# Reading the interface of a minibinder for a Nocardia GAF domain

Our starting design is a 63-residue minibinder with two helices, and it lays the first of them across its target, a GAF domain-containing protein from Nocardia.

Here is the target: MGIDYSIPCRRLLTEVAASRVTVRLVDESGFPELVTEQCAAGVPSMRTASRINPADFPTYRHLVETGELLVQSDTRTDPIRPPRSLIDELRVYAQILAPIRHRGEVVGTLSVHFQDHPRQFSDADVAAVRGCRDHIESTLAR

And here is the starting binder: SESDLTEDELILFMAAMKFRYGLQMLYLAGSTDPAERAEIEREARATVDAYERLRAELERQRA

The early turns of that first helix meet the target around His102, Arg103 and Glu105. Its middle crosses the strands carrying target Val26 and Val107, and its far end reaches target Ala55, Arg61 and Val64. Every structure and every effect on binding here is computed, and none is measured. We compare each candidate with the incumbent, the best design so far.

## Along the first helix

We begin mid-helix, swapping binder Phe19 to Pro, and predicted affinity is lower. The phenylalanine ring rests against target Val26, Gly30, Pro32, Ala55 and Val64, while the proline candidate cannot be placed reliably. Proline removes the ring and tends to break helices, and either could be responsible.

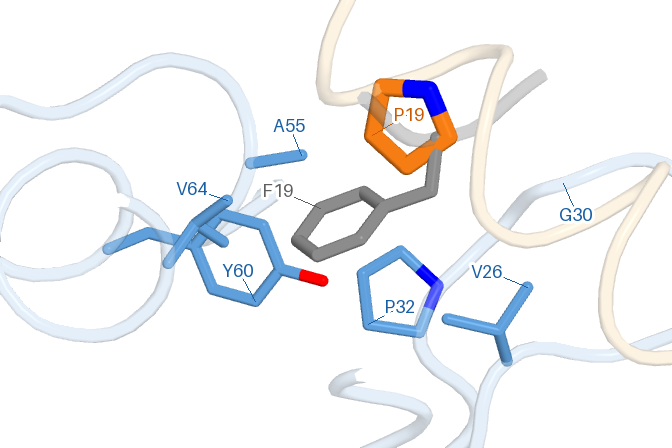
Binder Phe19 to Pro near target Val26, Pro32 and Val64, with the old side chain gray, the new one orange and target residues blue. Throughout, dashed lines are the polar contacts of just the one model drawn; only those that persist from model to model count as bonds in the text.

Now take Glu9 to Leu together with Arg20 to Met. The expected consequence for complex formation is a loss. Binder Glu9 hydrogen-bonds to target His102 and forms a salt bridge with Arg103, while binder Arg20 pairs with target Glu105. Hydrocarbon and thioether side chains can do neither job, which may be why the docking turns uncertain, though we cannot separate the swaps.

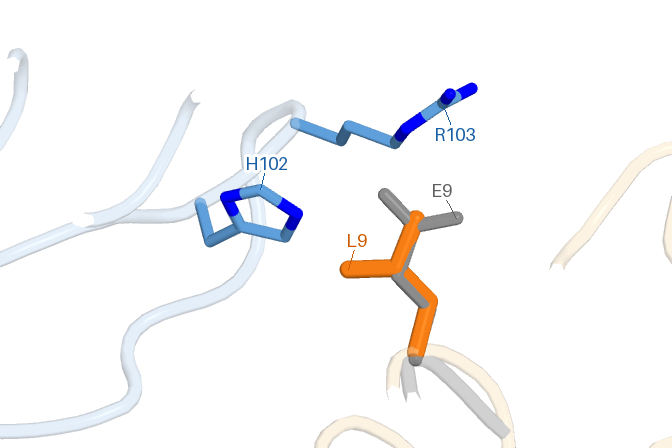
Glu9 to Leu, laid onto the incumbent's pose beside target His102 and Arg103.

For Glu9 to Arg with Phe19 to Leu, the predicted effect on binding is unfavorable. No dependable complex emerges. Arginine would put a positive charge beside target Arg103, and leucine would cover less of the hydrophobic patch, so both are suspects.

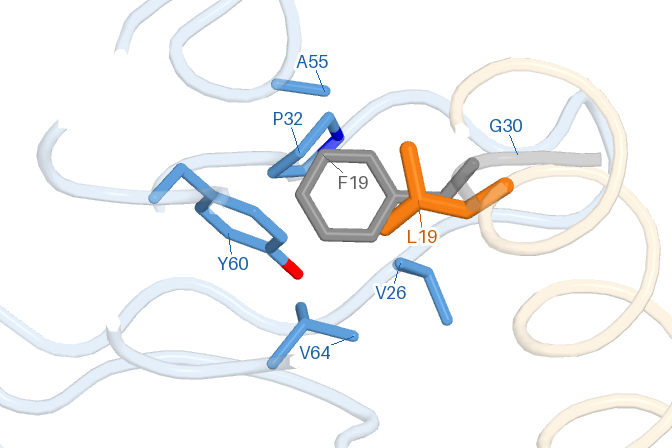
Phe19 to Leu among target Val26, Pro32, Tyr60 and Val64.

The candidate combining Ala15 to Val and Leu26 to Gly has much lower modelled affinity. In the incumbent, Ala15 lies against target Val26 and Glu28, and the binder's Leu26 against target Ala55 and Asp56. A branched valine might crowd the first site, and glycine leaves the second bare, but without a trustworthy structure those are guesses.

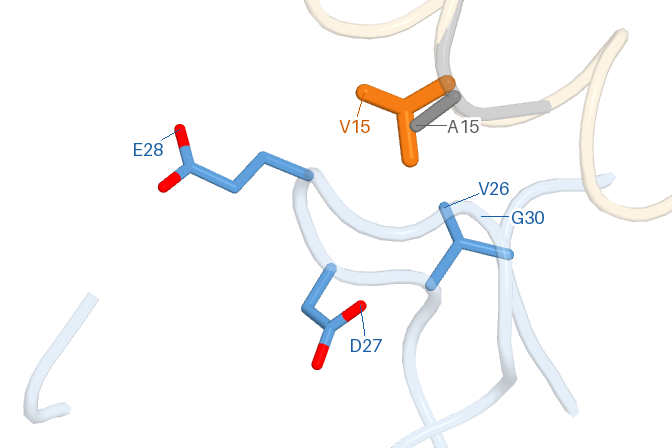
Ala15 to Val beside target Val26, Asp27 and Glu28.

## The central strands and the Arg103 loop

Swap binder Ala16 to Lys, and we get a large predicted loss in complex formation. This alanine, in the middle of the first helix, only grazes target Val26, Glu105, Val106 and Val107. With lysine the binder finds no settled position, perhaps because a long, charged chain has no room there.

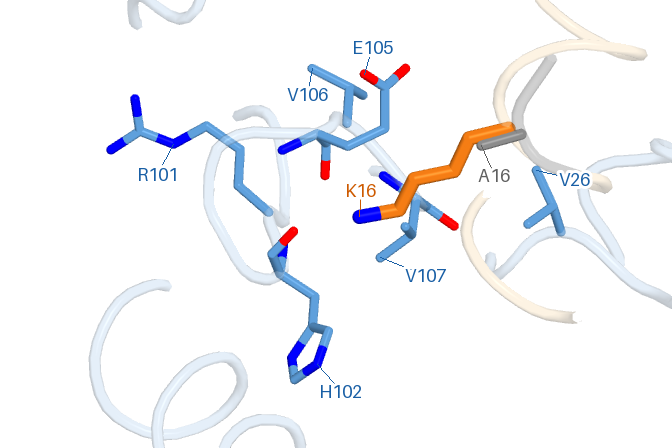
Ala16 to Lys, superimposed on the incumbent's pose near target Val26, Glu105 and Val107.

What about Ala16 to Met? The computed verdict is strongly unfavorable, and the placement is again uncertain. Methionine is uncharged and ought to suit the target's valines, so its size is the likelier problem.

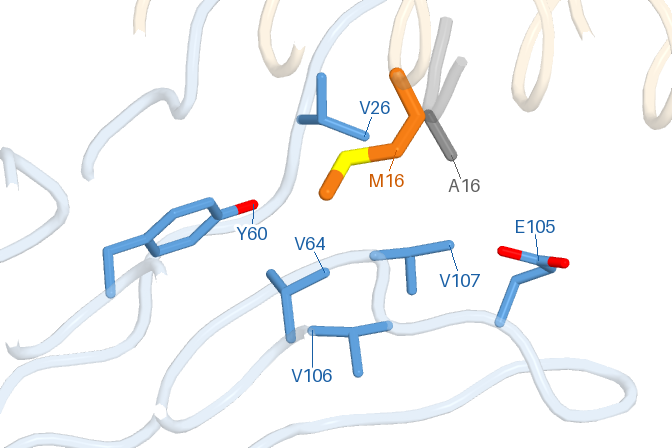
Ala16 to Met with target Val26, Tyr60, Val64 and Val107.

With Asp4 to Glu, in the binder's opening loop, predicted affinity is similar. Either acid just brushes target Arg103, so the extra length seems to add nothing. We keep Asp4.

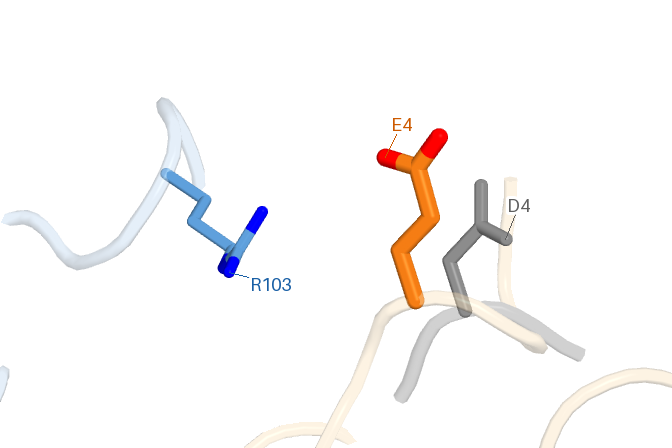
Asp4 to Glu next to target Arg103.

Ala16 to Gly brings a large loss in modelled binding, with no reliable docked structure. Glycine cannot crowd anything, so we need a different explanation. Alanine's methyl group probably steadies the helix and fills a small gap over the target's strands.

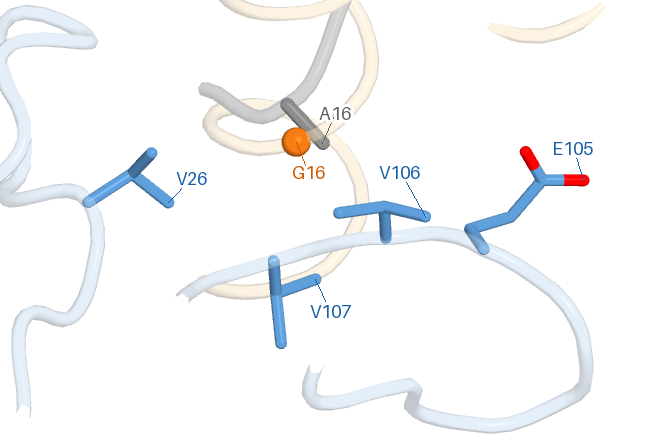
Ala16 to Gly opposite target Val26, Glu105, Val106 and Val107.

## The two ends of the binding face

At the far end of the first helix we swap Tyr27 to His, and the prediction is strongly favorable. Tyrosine leans on target Arg61 and hydrogen-bonds to its backbone. Histidine keeps the packing without that bond, and binder Leu23 now reaches Arg61 too. The smaller ring may let this end of the helix settle more comfortably. This candidate becomes the incumbent, and His27 goes forward.

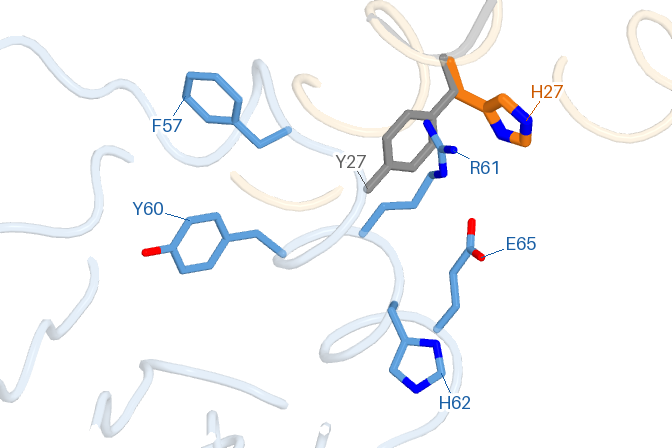
Tyr27 to His alongside target Tyr60, Arg61 and Glu65.

Near the start of that helix, Leu12 to Gln with Phe13 to Ile gives far lower expected affinity. Between them, the original residues cover target His102, Arg103, Glu105 and Val107, whereas the candidate has no clear binding mode. One swap adds polarity and the other removes a broad ring, and we cannot say which matters more.

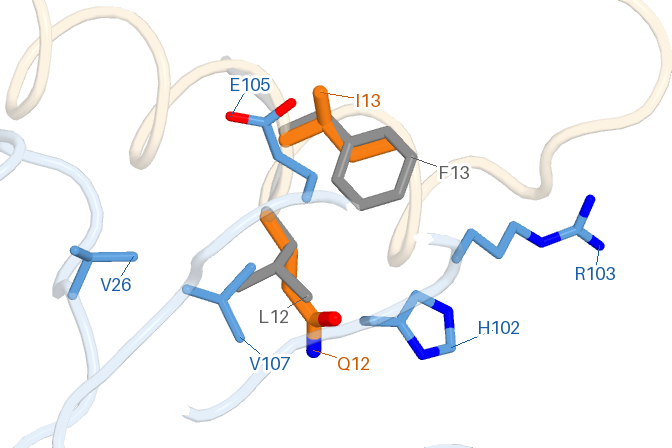
Leu12 to Gln and Phe13 to Ile, overlaid on the incumbent's pose by target His102, Arg103 and Val107.

In the binder's opening loop, Leu5 to His means a large computed loss in complex formation. Leucine packs against target Arg103. Histidine hydrogen-bonds to it instead, and binder Phe13 loses touch with target Val107. Arginine has a long hydrocarbon stem, and nonpolar contact with it may be worth more here than a hydrogen bond.

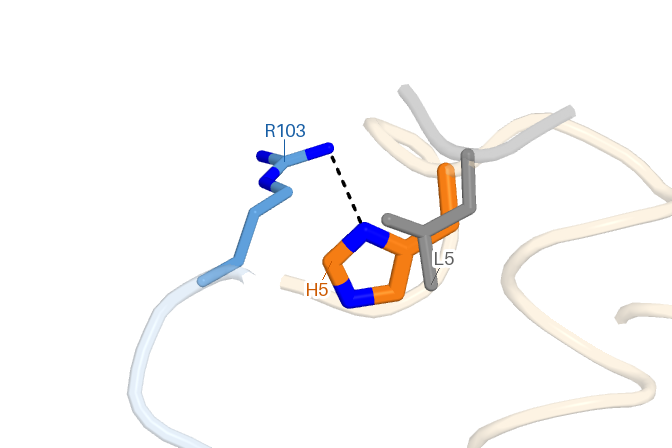
Leu5 to His beside target Arg103.

## The central strands and the Ala55 loop

For binder Ala16 to Val, the call on predicted binding is unfavorable. Valine presses on target Val26 and Val107, which alanine only skims, but its neighbors pay for that. Binder Leu12 leaves target His102, binder Ala15 leaves target Val26, and binder Met17 leaves target Glu105. The added bulk seems to act as a wedge.

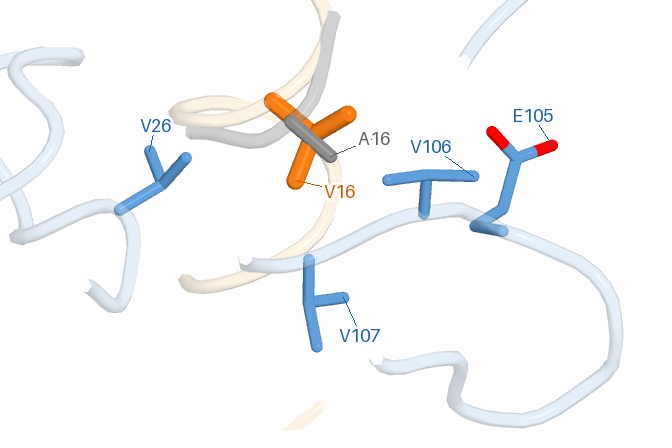
Ala16 to Val facing target Val26 and Val107.

Ala16 to Lys, this time with His27 present, has much lower predicted affinity than the incumbent. Alanine's light contact with the strands again gives way to uncertain docking, so the change at the helix end evidently does not make room for lysine.

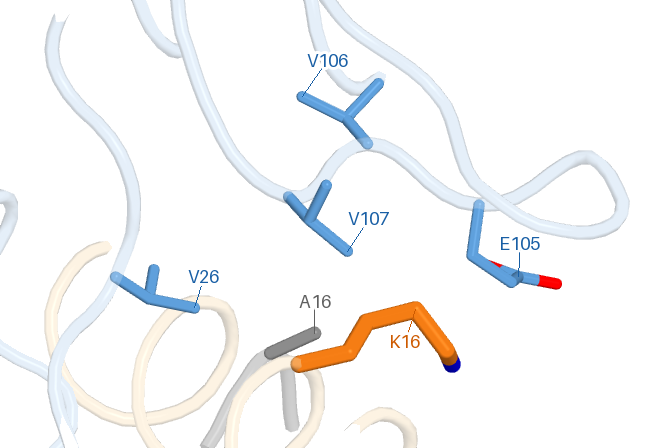
Ala16 to Lys near target Val26, Glu105, Val106 and Val107.

Now consider binder Leu26 to Gly by itself. The modelled consequence for complex formation is a gain. Leucine rests on target Ala55 and Asp56, while glycine hardly reaches Ala55, so the contacts don't explain the improvement. The result does cast suspicion on Ala15 to Val in the earlier pair, although that candidate lacked His27. Gly26 joins the incumbent.

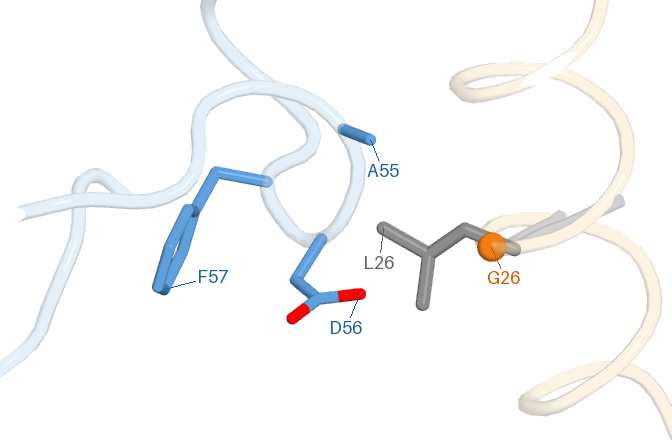
Leu26 to Gly by target Ala55, Asp56 and Phe57.

## Around target Glu105 and Val26

We pair binder Ala16 to Lys with Arg20 to Thr, and the predicted effect is strongly unfavorable. In the current incumbent, Ala16 sits against target Glu105, while Arg20 forms a salt bridge with that glutamate and touches target Val64. The candidate yields no convincing complex. Threonine cannot replace the charge pair, but lysine alone was already very costly, so we learn little about position 20.

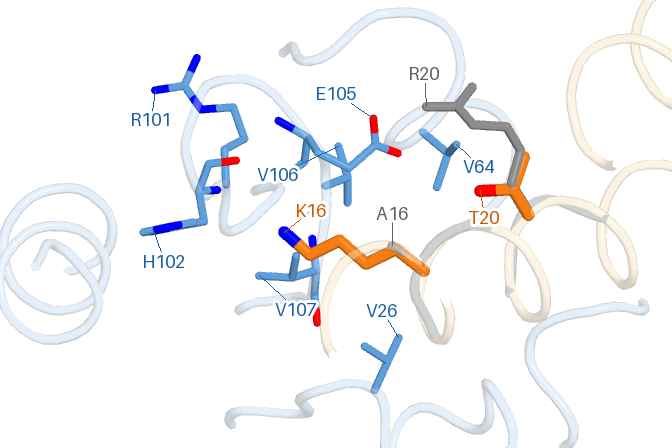
Ala16 to Lys and Arg20 to Thr, laid onto the incumbent's pose near target Val64, Glu105 and Val107.

Next come Ala15 to Asn and, on the binder's second helix, Ala50 to Arg. Predicted affinity is higher. Asn15 keeps the contact with target Val26 and trades Glu28 for Asp27. Arg50 forms a salt bridge with target Glu105, where alanine had no consistent partner.

The neighbors shift as well. Binder Lys18 moves from target Ser29 to Gly30, and binder Phe19 picks up target Tyr60, while binder Ile11 and Ala16 ease away from target Glu28 and Glu105, respectively. This candidate alone cannot tell us which swap helps, and both go forward.

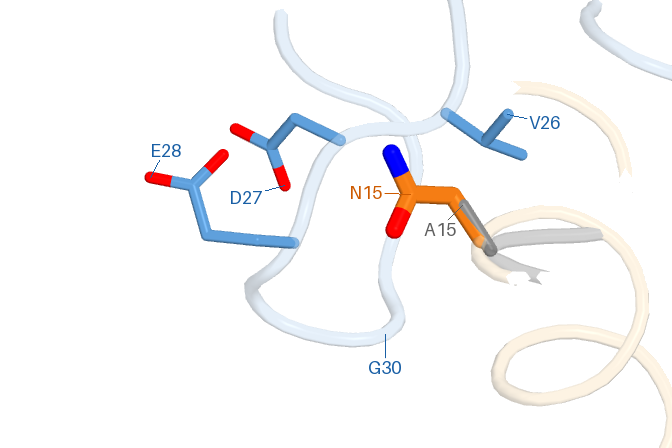
Ala15 to Asn with target Val26, Asp27, Glu28 and Gly30.

Swapping that Arg50 to Tyr makes essentially no difference to expected complex formation. Tyrosine gives up the salt bridge to target Glu105 and finds no lasting contact of its own. So the bridge looks dispensable, which points to Asn15 as the likelier source of the previous gain, without proving it. Arg50 stays.

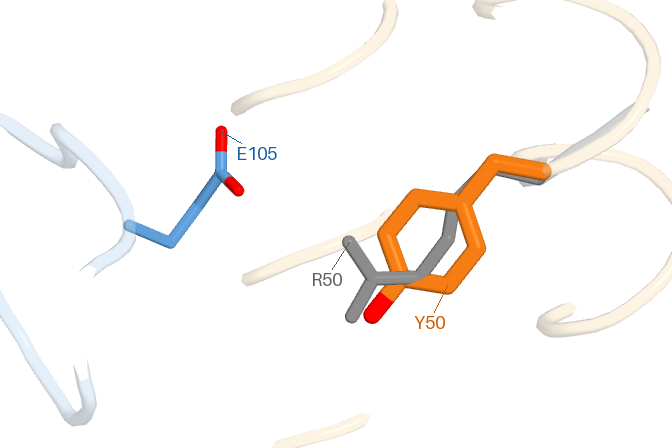
Arg50 to Tyr and target Glu105.

For Phe19 to Ile, back in the first helix, the computed call on binding is strongly unfavorable. The ring spans target Val26, Phe31, Pro32, Tyr60 and Val64. Isoleucine picks up Gly30 but misses Phe31 and Val64. Binder Asn15 trades packing against target Asp27 for Glu28 and hydrogen-bonds to the backbone of both. Meanwhile binder Lys18 loses its bond to the Glu28 backbone, and binder Leu12 leaves target His102. Apparently the new bonds cannot make up for the ring's reach, and the incumbent stands.

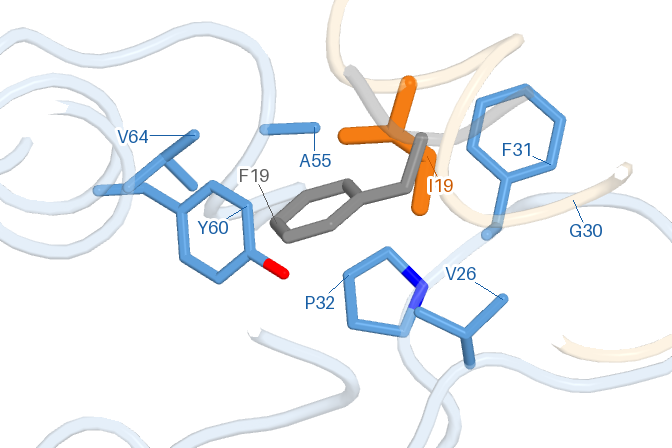
Phe19 to Ile among target Val26, Phe31, Pro32, Tyr60 and Val64.

## The interface as a whole

The best design of the series carries Ala15 to Asn, Leu26 to Gly, Tyr27 to His and Ala50 to Arg. It ranks far above the start in predicted binding, and its interface is modelled with confidence.

Here is its sequence: SESDLTEDELILFMNAMKFRYGLQMGHLAGSTDPAERAEIEREARATVDRYERLRAELERQRA

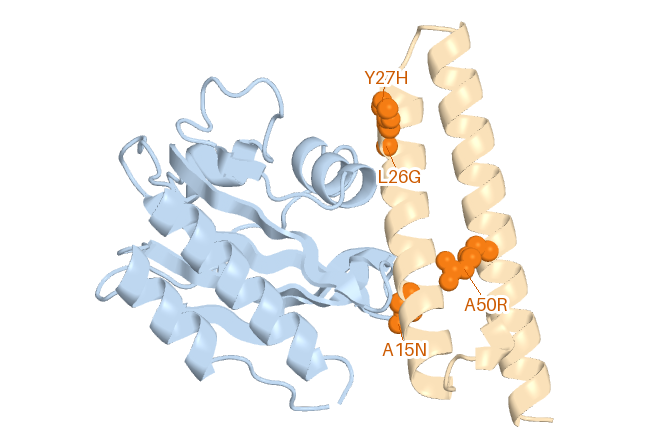
The final complex, with the target pale blue, the binder pale orange and the side chains that differ from the start as orange spheres.

So what does this target want? The predictions favor a helix with phenylalanine at position 19, spread across the target's patch from Val26 to Val64, and alanine at 16, where the helix passes close over the strands. They favor leucine at 5 against target Arg103. On the weaker evidence of paired swaps, they also favor hydrophobic Leu12 and Phe13 over target His102 and Val107, an acid at 9 facing target Arg103, and a base at 20 facing target Glu105.

Toward the far end of the helix they prefer smaller residues, glycine at 26 and histidine at 27, with binder Leu23 lying on target Tyr60 and Val64. Asparagine at 15 probably helps, while position 50 does about as well with tyrosine as with arginine.

The predictions warn against proline or isoleucine at 19, and against either enlarging or removing the methyl group at 16. They also suggest that we should not trade nonpolar packing at positions 5 or 19 for extra hydrogen bonds.